User: An arginine projects from a loop of the Hyphomicrobiales head decoration protein, in a site that also takes in several strands and a pair of helical tyrosines. How does this antibody Fv meet that surface?

Target: MATTFESPVYPSDWLKHEADSYYSRDTAIIASGSGLLVSGTVLAQVSATGKYVPAAATGSDGSQIATAILLTPVDATASDAPAVIVARHAIVSHAGLTYGSTITDATKRAAAHGQLKAAGILVRQGA

Starting design: VH: EVTLKESGPALVKPTQTLTLTCTFSGFSLPIGHISVGWIRQPPGKALEWLANIRTNGYKSYNPSLKNRLTISKDTSKNQVVLTMTNMDPVDTATYYCARILRRVLAVWGQGTMVTVSS VL: DIQMTQSPSSLSASVGDRVTITCLASEDIYDALAWYQQKPGKAPKLLIYAAEYLESGVPSRFSGSGSGTDYTLTISSLQPEDFATYYCQQYFSSSWTFGGGTKVEIK

Modelled complex:
């Protein structure tokens, strides 16, 4: 049996509480070209397509605004990939989150956390 | 470009059930992956939210109207459908559907006026 | 339900004026606030989401601010085309609510 991910991240590594999983979660399409994404990846929704990508530090297409967290790991390297996301009303651990390549420092991570707050996704420090 | 269009009867008698449809064009995703909301506006009055349906099928309704509203997706017709039972003249309004993107009502249809009178 | 109280209900201002509109939530909505513009006979148009972020294509004279329960839409230099009714809306809870609207009239 082939394992597709080294050092897997499980939802319990970052998802500490959610209001109601049917309400808090949603289904999403992760856009082709996003690569291999682990559970806990901070996501944004592209306005033109409605597809999700790893959140970016800057931009104008909607990718610059963190809105969700990837629940199910996906491989969106060559094609769009269906996924489950945490879209609203959850408490998550900072330590378990994964960021896209442009969110490179504590200031940019704090900006992403503020954006997730508008979804009712509260990022807590510590384990 | 994404567009939405509402359709349904312009006139409904009191006590009848209103059925409205929202039809989509220019979308890059199938309707099963699109979240939609319904909003109404009585003439000269404020906007009032009615219902949402999310991509995972989760439905939420305005609590004051919940017993009268049903929202659903018809994937075979590429439509979102809203029904509202027991119509009354106070329900006279323009009814809008809108696409939910980034958790907000990002793209609105043009609206359809529904008059409830005998 | 989270009640949204919008003020003023109407205002008159001159071209070039700075205009502010306030929106008060009955409880914390965690910046889950949108602003919409509606011109007579037209559907509403999204201006601002997450309290402060401009929707694509919205002029930079529009800005949003606030936190907690208190939110503000500002038009820094009013233009003739800004003549409309403005609505705030919370999307924090599962039950969405709009403010009562603010009609902006040009003197």
């Amino acid at each position: 049996m082939a394992t597709t991910f080294e050092s897997p991240v499980y939802p319990s590594d970052w998802l500490k509480h959610e209001a109601d999983s049917y309400y808090s979660r949603d289904t999403a399409i992760i856009a082709s070209g996003s690569g291999l994404l682990v559970s806990g990846t901070v996501l944004a929704q592209v306005s033109a397509t409605g597809k999700y990508v790893p959140a970016a530090a800057t931009g104008s297409d909607g990718s610059q605004i963190a809105t969700a967290i990837l629940l199910t790991p996906v491989d969106a390297t060559a094609s769009d990939a269906p996924a489950v996301i945490v879209a609203r009303h959850a408490i998550v651990s900072h330590a378990g989150l994964t960021y896209g390549s442009t969110i490179t420092d504590a200031t940019k991570r704090a900006a992403a956390h503020g954006q997730l707050k508008a979804a009712g996704i509260l990022v807590r420090q510590g384990a | 470009e994404v567009t939405l269009k509402e359709s349904g009867p312009a006139l409904v008698k009191p006590t009848q059930t209103l059925t409205l449809t929202c039809t989509f064009s220019g979308f890059s995703l199938p309707i099963g992956h699109i979240s939609v909301g319904w909003i109404r506006q009585p003439p000269g009055k404020a906007l009032e939210w009615l219902a949402n349906i999310r991509t995972n099928g989760y439905k939420s309704y305005n609590p004051s109207l919940k017993n009268r509203l049903t929202i659903s997706k018809d994937t075979s017709k590429n439509q979102v459908v809203l029904t509202m039972t027991n119509m009354d003249p106070v329900d006279t309004a323009t009814y809008y559907c809108a696409r939910i993107l980034r958790r907000v009502l990002a793209v609105w249809g043009q609206g359809t006026m529904v008059t409830v009178s005998s | 339900d989270i009640q949204m109280t919008q003020s003023p209900s109407s205002l008159s201002a001159s071209v070039g004026d700075r205009v502010t509109i306030t929106c008060l939530a009955s409880e914390d909505i965690y910046d889950a606030l949108a602003w919409y513009q509606q011109k007579p006979g037209k559907a509403p148009k999204l201006l601002i989401y997450a309290a402060e972020y401009l929707e694509s294509g919205v002029p930079s004279r529009f800005s949003g601010s606030g936190s907690g329960t208190d939110y503000t839409l500002t038009i820094s230099s009013l233009q003739p085309e800004d003549f409309a009714t403005y609505y705030c809306q919370q999307y924090f809870s599962s039950s969405w609510t709009f403010g009562g609207g603010t009609k902006v009239e040009i003197k």

Expert: Heavy CDR-H2 lies along target Tyr22 to Thr27 and faces that arginine, Arg88. CDR-H1 covers target Ile29, CDR-H3 reaches target Gln45, and the light chain meets target Ile65, His89 and Ala118.

All structures and effects on binding here come from computation, not experiment. Numbering is sequential along each chain. Antibody residues are marked heavy or light, and the rest are the target's.

User: The first trial combines heavy H33W, N56K, Y58M and R99Q. What happens?

Expert: Originally, heavy His33 touches Ile29, heavy Asn56 hydrogen-bonds to the Tyr22 and Arg25 backbones, heavy Tyr58 rests against Tyr22 and Tyr23, and heavy Arg99 grazes Thr49 and Gly50. Predicted binding is essentially unchanged, so the start remains the baseline. The tryptophan spreads over Thr27, Ala28, Ile29 and Pro82, while the lysine gives up the asparagine's bonds. Gains and losses may cancel.

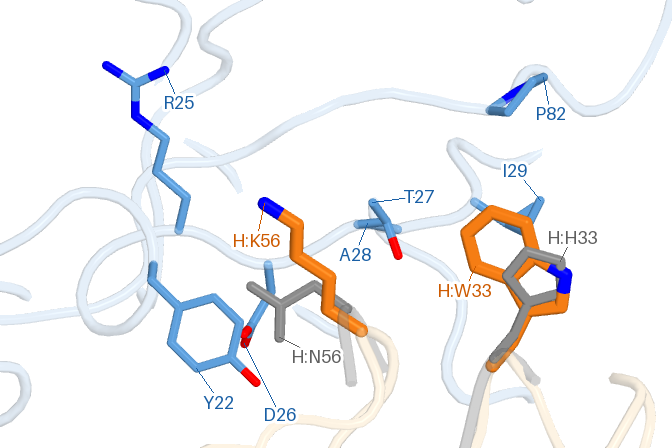
Heavy N56K and H33W near Tyr22, Asp26, Thr27 and Ile29, with old side chains gray, new ones orange and target residues blue. Each close-up shows one of several predicted models, with close polar atoms joined by dashes; the text goes by what most predictions agree on, which may be fewer bonds.

User: What about heavy H33Y and T55S with light D31N and S94R?

Expert: Heavy His33 meets Ile29, heavy Thr55 bonds to Asp26 and Thr27, light Asp31 skims Lys117 and Ala118, and light Ser94 touches Tyr23. The modelled interface improves greatly, and all four mutations enter the baseline. Heavy Tyr33 covers Thr27, Ala28 and Ile29, heavy Ser55 still bonds to Thr27, and light Arg94 stays against Tyr23. A broader ring lying along the strand plausibly helps, though no mutation is isolated.

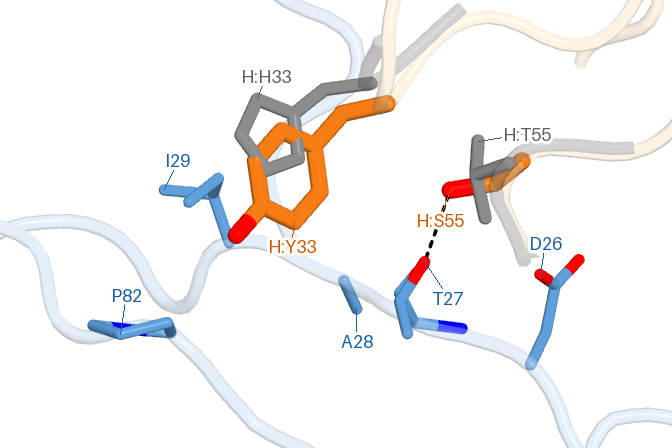
Heavy T55S and H33Y beside Asp26, Thr27, Ala28 and Ile29.

User: And heavy Y58W?

Expert: Heavy Tyr58 nestles against Tyr22 and Tyr23, its backbone bonding to Tyr22. The predicted effect is strongly negative. Tryptophan still touches both tyrosines, but the backbone bonds from heavy positions 57 and 58 to Tyr22 disappear. The larger ring probably displaces the loop.

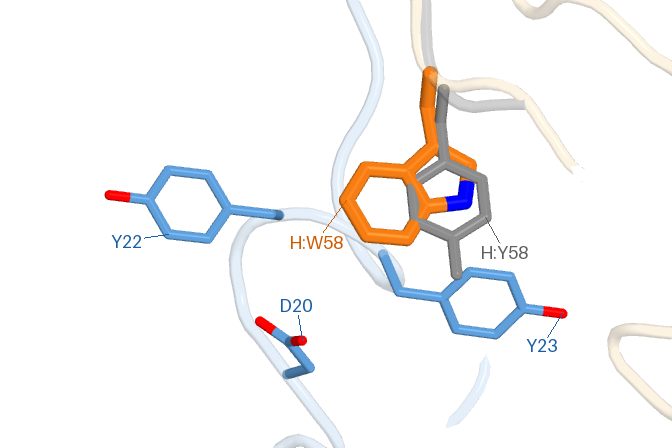
Heavy Y58W with Asp20, Tyr22 and Tyr23.

User: How does heavy R99T fare?

Expert: Heavy Arg99 only brushes Thr49 and Gly50. The modelled interface holds steady, and the baseline stays. Threonine makes no lasting target contact, suggesting that this position contributes little directly.

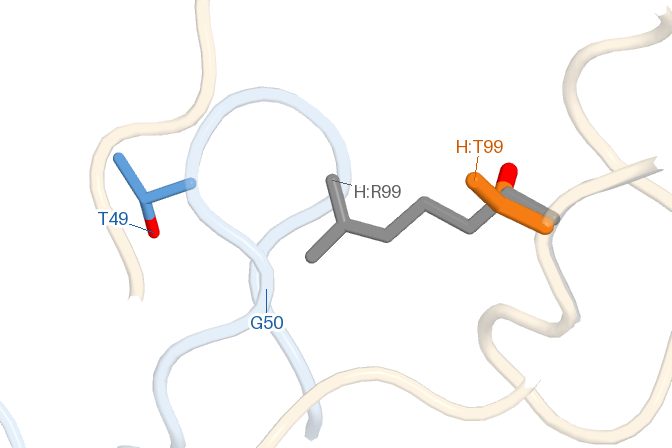
Heavy R99T near Thr49 and Gly50.

User: What does heavy L29G do?

Expert: Heavy Leu29 sits against target Ile29, Gly50 and Lys51. The mutation is predicted to diminish binding sharply. The complex cannot be placed reliably, so new contacts are unknown. Glycine removes the hydrophobic side chain and may also loosen the loop.

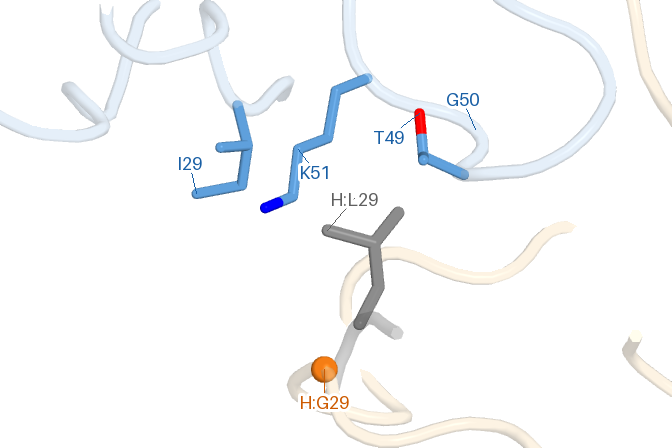
Heavy L29G with Ile29, Thr49, Gly50 and Lys51.

User: And heavy R54Y?

Expert: Heavy Arg54 lies against Arg88, bringing positive charges together. This mutation is predicted to boost binding and joins the baseline. Tyrosine keeps the contact, probably replacing repulsion with an aromatic surface that suits a cation. Elsewhere, light Arg94 gains a salt bridge to Asp20, and heavy Arg102 reaches Thr67.

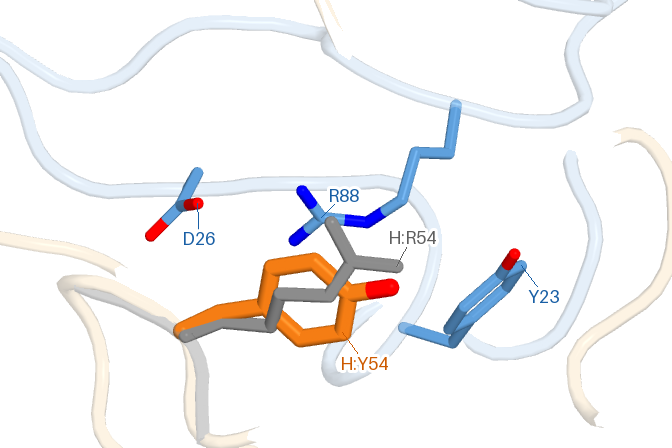
Heavy R54Y among Tyr23, Asp26 and Arg88.

User: What follows from light S93G?

Expert: Light Ser93 has only glancing contact with Tyr23 and His89. The predicted effect is neutral, so the baseline keeps serine. Glycine still skims Tyr23, and the side chain seems to matter little.

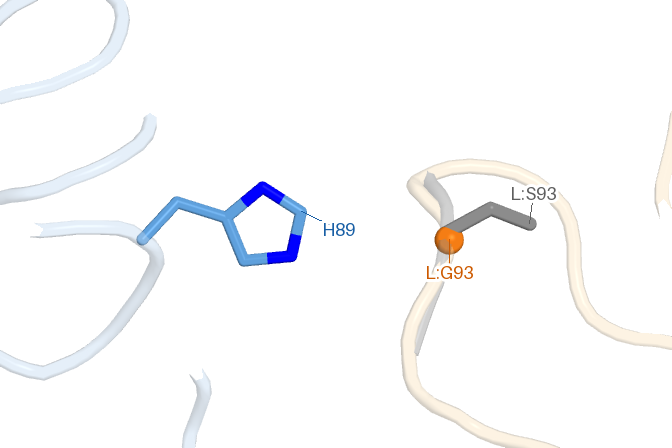
Light S93G beside His89.

User: Suppose heavy Y54F, S55V and G57V come with light Y30V?

Expert: Heavy Tyr54 meets Arg88, heavy Ser55 bonds to Thr27, the heavy Gly57 backbone bonds to Tyr22, and light Tyr30 touches Lys117. The modelled interface deteriorates badly. Contacts with Arg88 and Lys117 survive, but CDR-H2 loses hydrogen bonds to Thr27 and Tyr22. Valine lacks serine's hydroxyl and glycine's backbone freedom, either of which could contribute.

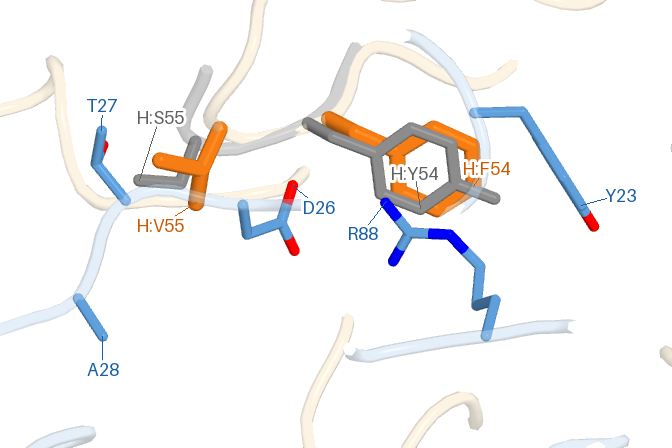
Heavy S55V and Y54F near Asp26, Thr27 and Arg88.

User: How about heavy L29Y and N56S with light F92W and R94K?

Expert: Heavy Leu29 covers Ile29, Gly50 and Lys51, and heavy Asn56 bonds to Tyr22 and Arg25 through Thr27. Light Phe92 meets His89, and light Arg94 pairs with Asp20. Together, the mutations are predicted to diminish binding. The lysine preserves the salt bridge, but heavy Ser56 engages only Asp26, and neighbouring backbone bonds to Tyr22 vanish. A looser CDR-H2 is one possible cause.

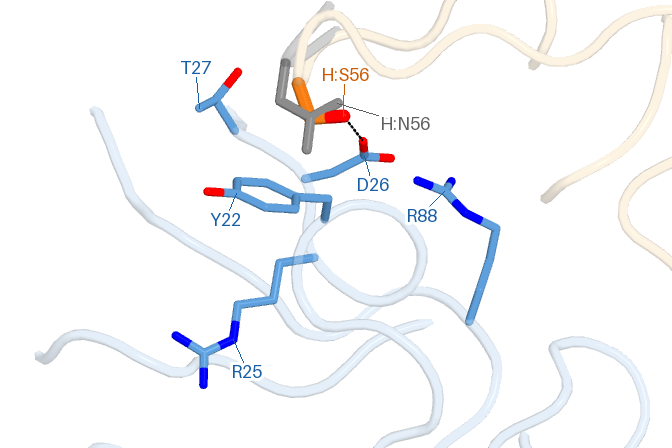
Heavy N56S with Tyr22, Arg25, Asp26 and Thr27.

User: And heavy Y54M?

Expert: Heavy Tyr54 leans on Arg88. Here the predicted effect is negative. Methionine touches Arg88 too, so the contacts alone do not explain it. The tyrosine may offer more than the absence of charge, perhaps a cation–π interaction.

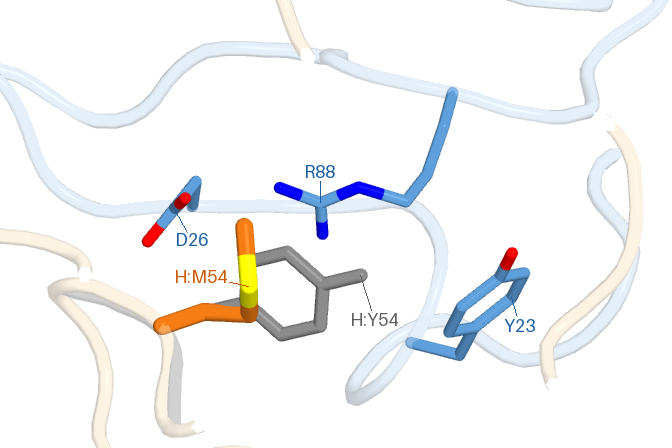
Heavy Y54M near Tyr23, Asp26 and Arg88.

User: What comes of heavy L29E, Y33F, I34V and S55T?

Expert: Heavy Leu29 and heavy Tyr33 share target Ile29, heavy Ile34 has no stable target contact, and heavy Ser55 bonds to Thr27. The modelled interface deteriorates. Phenylalanine keeps the ring's contacts and threonine bonds to Asp26 and Thr27, but glutamate hardly reaches the leucine's patch. That lost packing may matter, as may backbone bonds lost elsewhere.

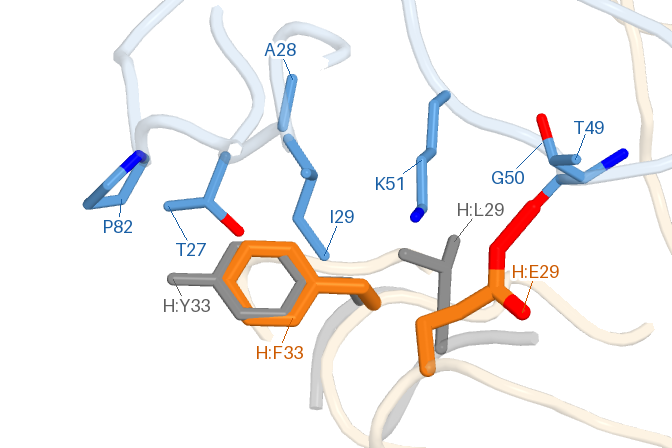
Heavy Y33F and L29E with Thr27, Ile29, Gly50 and Lys51.

User: And heavy S55H with light Y30E, Y49N and F92L?

Expert: Heavy Ser55 bonds to Thr27, while light Tyr30, light Tyr49 and light Phe92 touch Lys117, Ile65 and His89 respectively. This trial is predicted to diminish binding severely. No dependable arrangement emerges, so crowding by histidine and the removal of aromatic surface are only guesses at the cause.

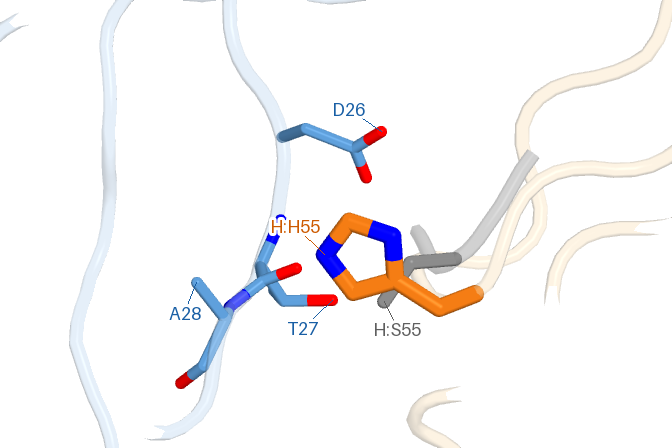
Heavy S55H, laid onto the earlier design's pose, beside Asp26, Thr27 and Ala28.

User: What about heavy N56H, R102S and R103L with light Y30D?

Expert: Heavy Asn56 holds Tyr22 and Arg25 through Thr27, and heavy Arg102 bonds to Gln45 and Ser47. Heavy Arg103 meets Arg88 and Ala119, and light Tyr30 touches Lys117. The combined predicted effect is negative. Histidine retains much of the asparagine's bonding, but hydrogen bonds to Ser47 and Ala119 go, along with those from heavy Gly57 and heavy Tyr58 to Tyr22. These losses may add up.

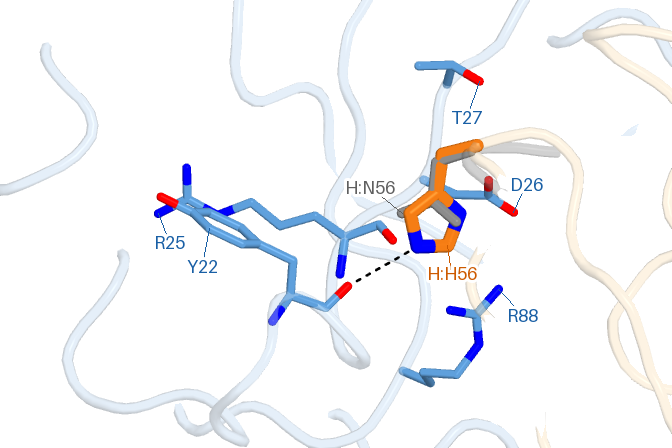
Heavy N56H among Tyr22, Arg25, Asp26 and Thr27.

User: How do heavy Y54E and G57I fare with light Y49W and F92Q?

Expert: The original residues contact Arg88, Tyr22, Ile65 and His89, in that order. The modelled interface deteriorates steeply, leaving no trustworthy structure to inspect. Glutamate could in principle pair with Arg88, but lost rings or added bulk in CDR-H2 might outweigh that.

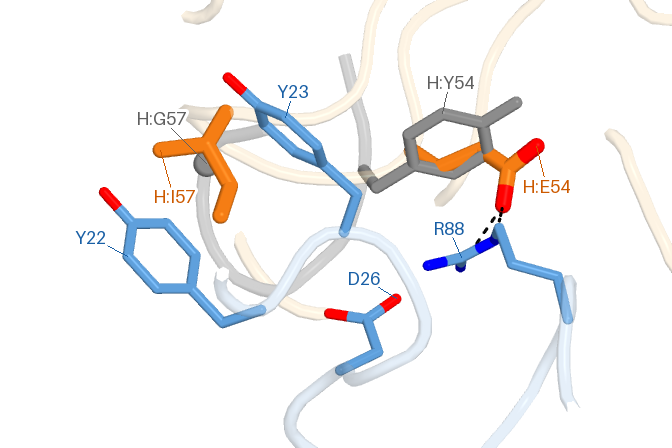
Heavy Y54E and G57I with Tyr22, Tyr23, Asp26 and Arg88.

User: And heavy Y33R?

Expert: Heavy Tyr33 spans Thr27, Ala28 and Ile29. A large negative effect is predicted. Arginine keeps only Ile29, and heavy Asn56 loses its backbone bond to Thr27. A flexible, charged chain probably covers this uncharged stretch less well than a ring.

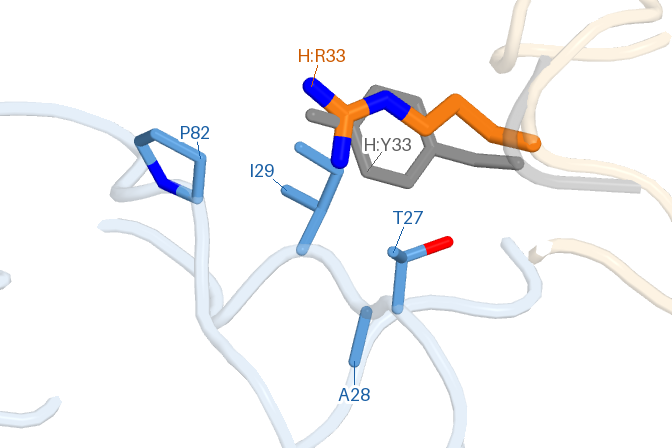
Heavy Y33R beside Thr27, Ala28, Ile29 and Pro82.

User: What happens with heavy S28N, L29W and R103T plus light Y53F?

Expert: Heavy Ser28 bonds to the Thr49 backbone, and heavy Leu29 covers Ile29, Gly50 and Lys51. Heavy Arg103 meets Arg88 and Ala119, and light Tyr53 touches Ile65 and Gln115. Predicted binding stays about level, and the baseline stands. Bonds to Thr49 and Ala119 disappear, phenylalanine keeps its partners, and tryptophan rests on Lys51 alone. The contacts do not explain this tolerance, though tryptophan's bulk may stand in for leucine's.

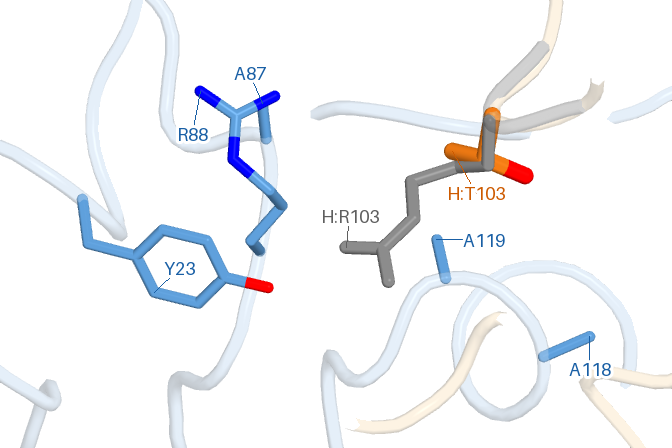
Heavy R103T near Arg88, Ala118 and Ala119.

User: Which design comes out best, and what does this target want?

Expert: The best carries heavy H33Y, R54Y and T55S with light D31N and S94R. Its interface is confidently modelled, and it is predicted to bind far better than the start.

Final design: VH: EVTLKESGPALVKPTQTLTLTCTFSGFSLPIGYISVGWIRQPPGKALEWLANIYSNGYKSYNPSLKNRLTISKDTSKNQVVLTMTNMDPVDTATYYCARILRRVLAVWGQGTMVTVSS VL: DIQMTQSPSSLSASVGDRVTITCLASEDIYNALAWYQQKPGKAPKLLIYAAEYLESGVPSRFSGSGSGTDYTLTISSLQPEDFATYYCQQYFSRSWTFGGGTKVEIK

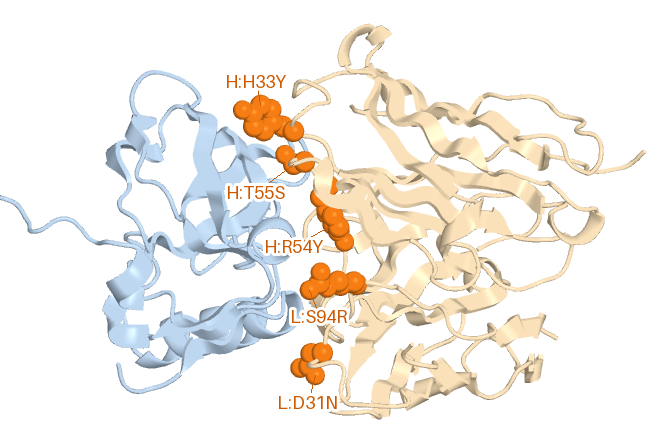
The final complex, with the target pale blue, the antibody pale orange and side chains that differ from the start as orange spheres.

The predictions favor a bulky hydrophobic side chain at heavy 29, an aromatic ring at heavy 33 across Thr27 to Ile29, and tyrosine at heavy 54 against Arg88. They also favor a CDR-H2 that keeps its hydrogen bonds to Tyr22 and Thr27, as it does with serine, asparagine, glycine and tyrosine at heavy 55 to 58. The light chain's aromatic contacts and its salt bridge to Asp20 accompany the best design, but their separate value is untested. Heavy 99 and light 93 appear tolerant.

The clearest choices to avoid, by these predictions, are glycine at heavy 29, arginine at heavy 33, arginine or methionine at heavy 54, and tryptophan at heavy 58. Branched side chains at heavy 57 are also suspect, though they appear only alongside other mutations.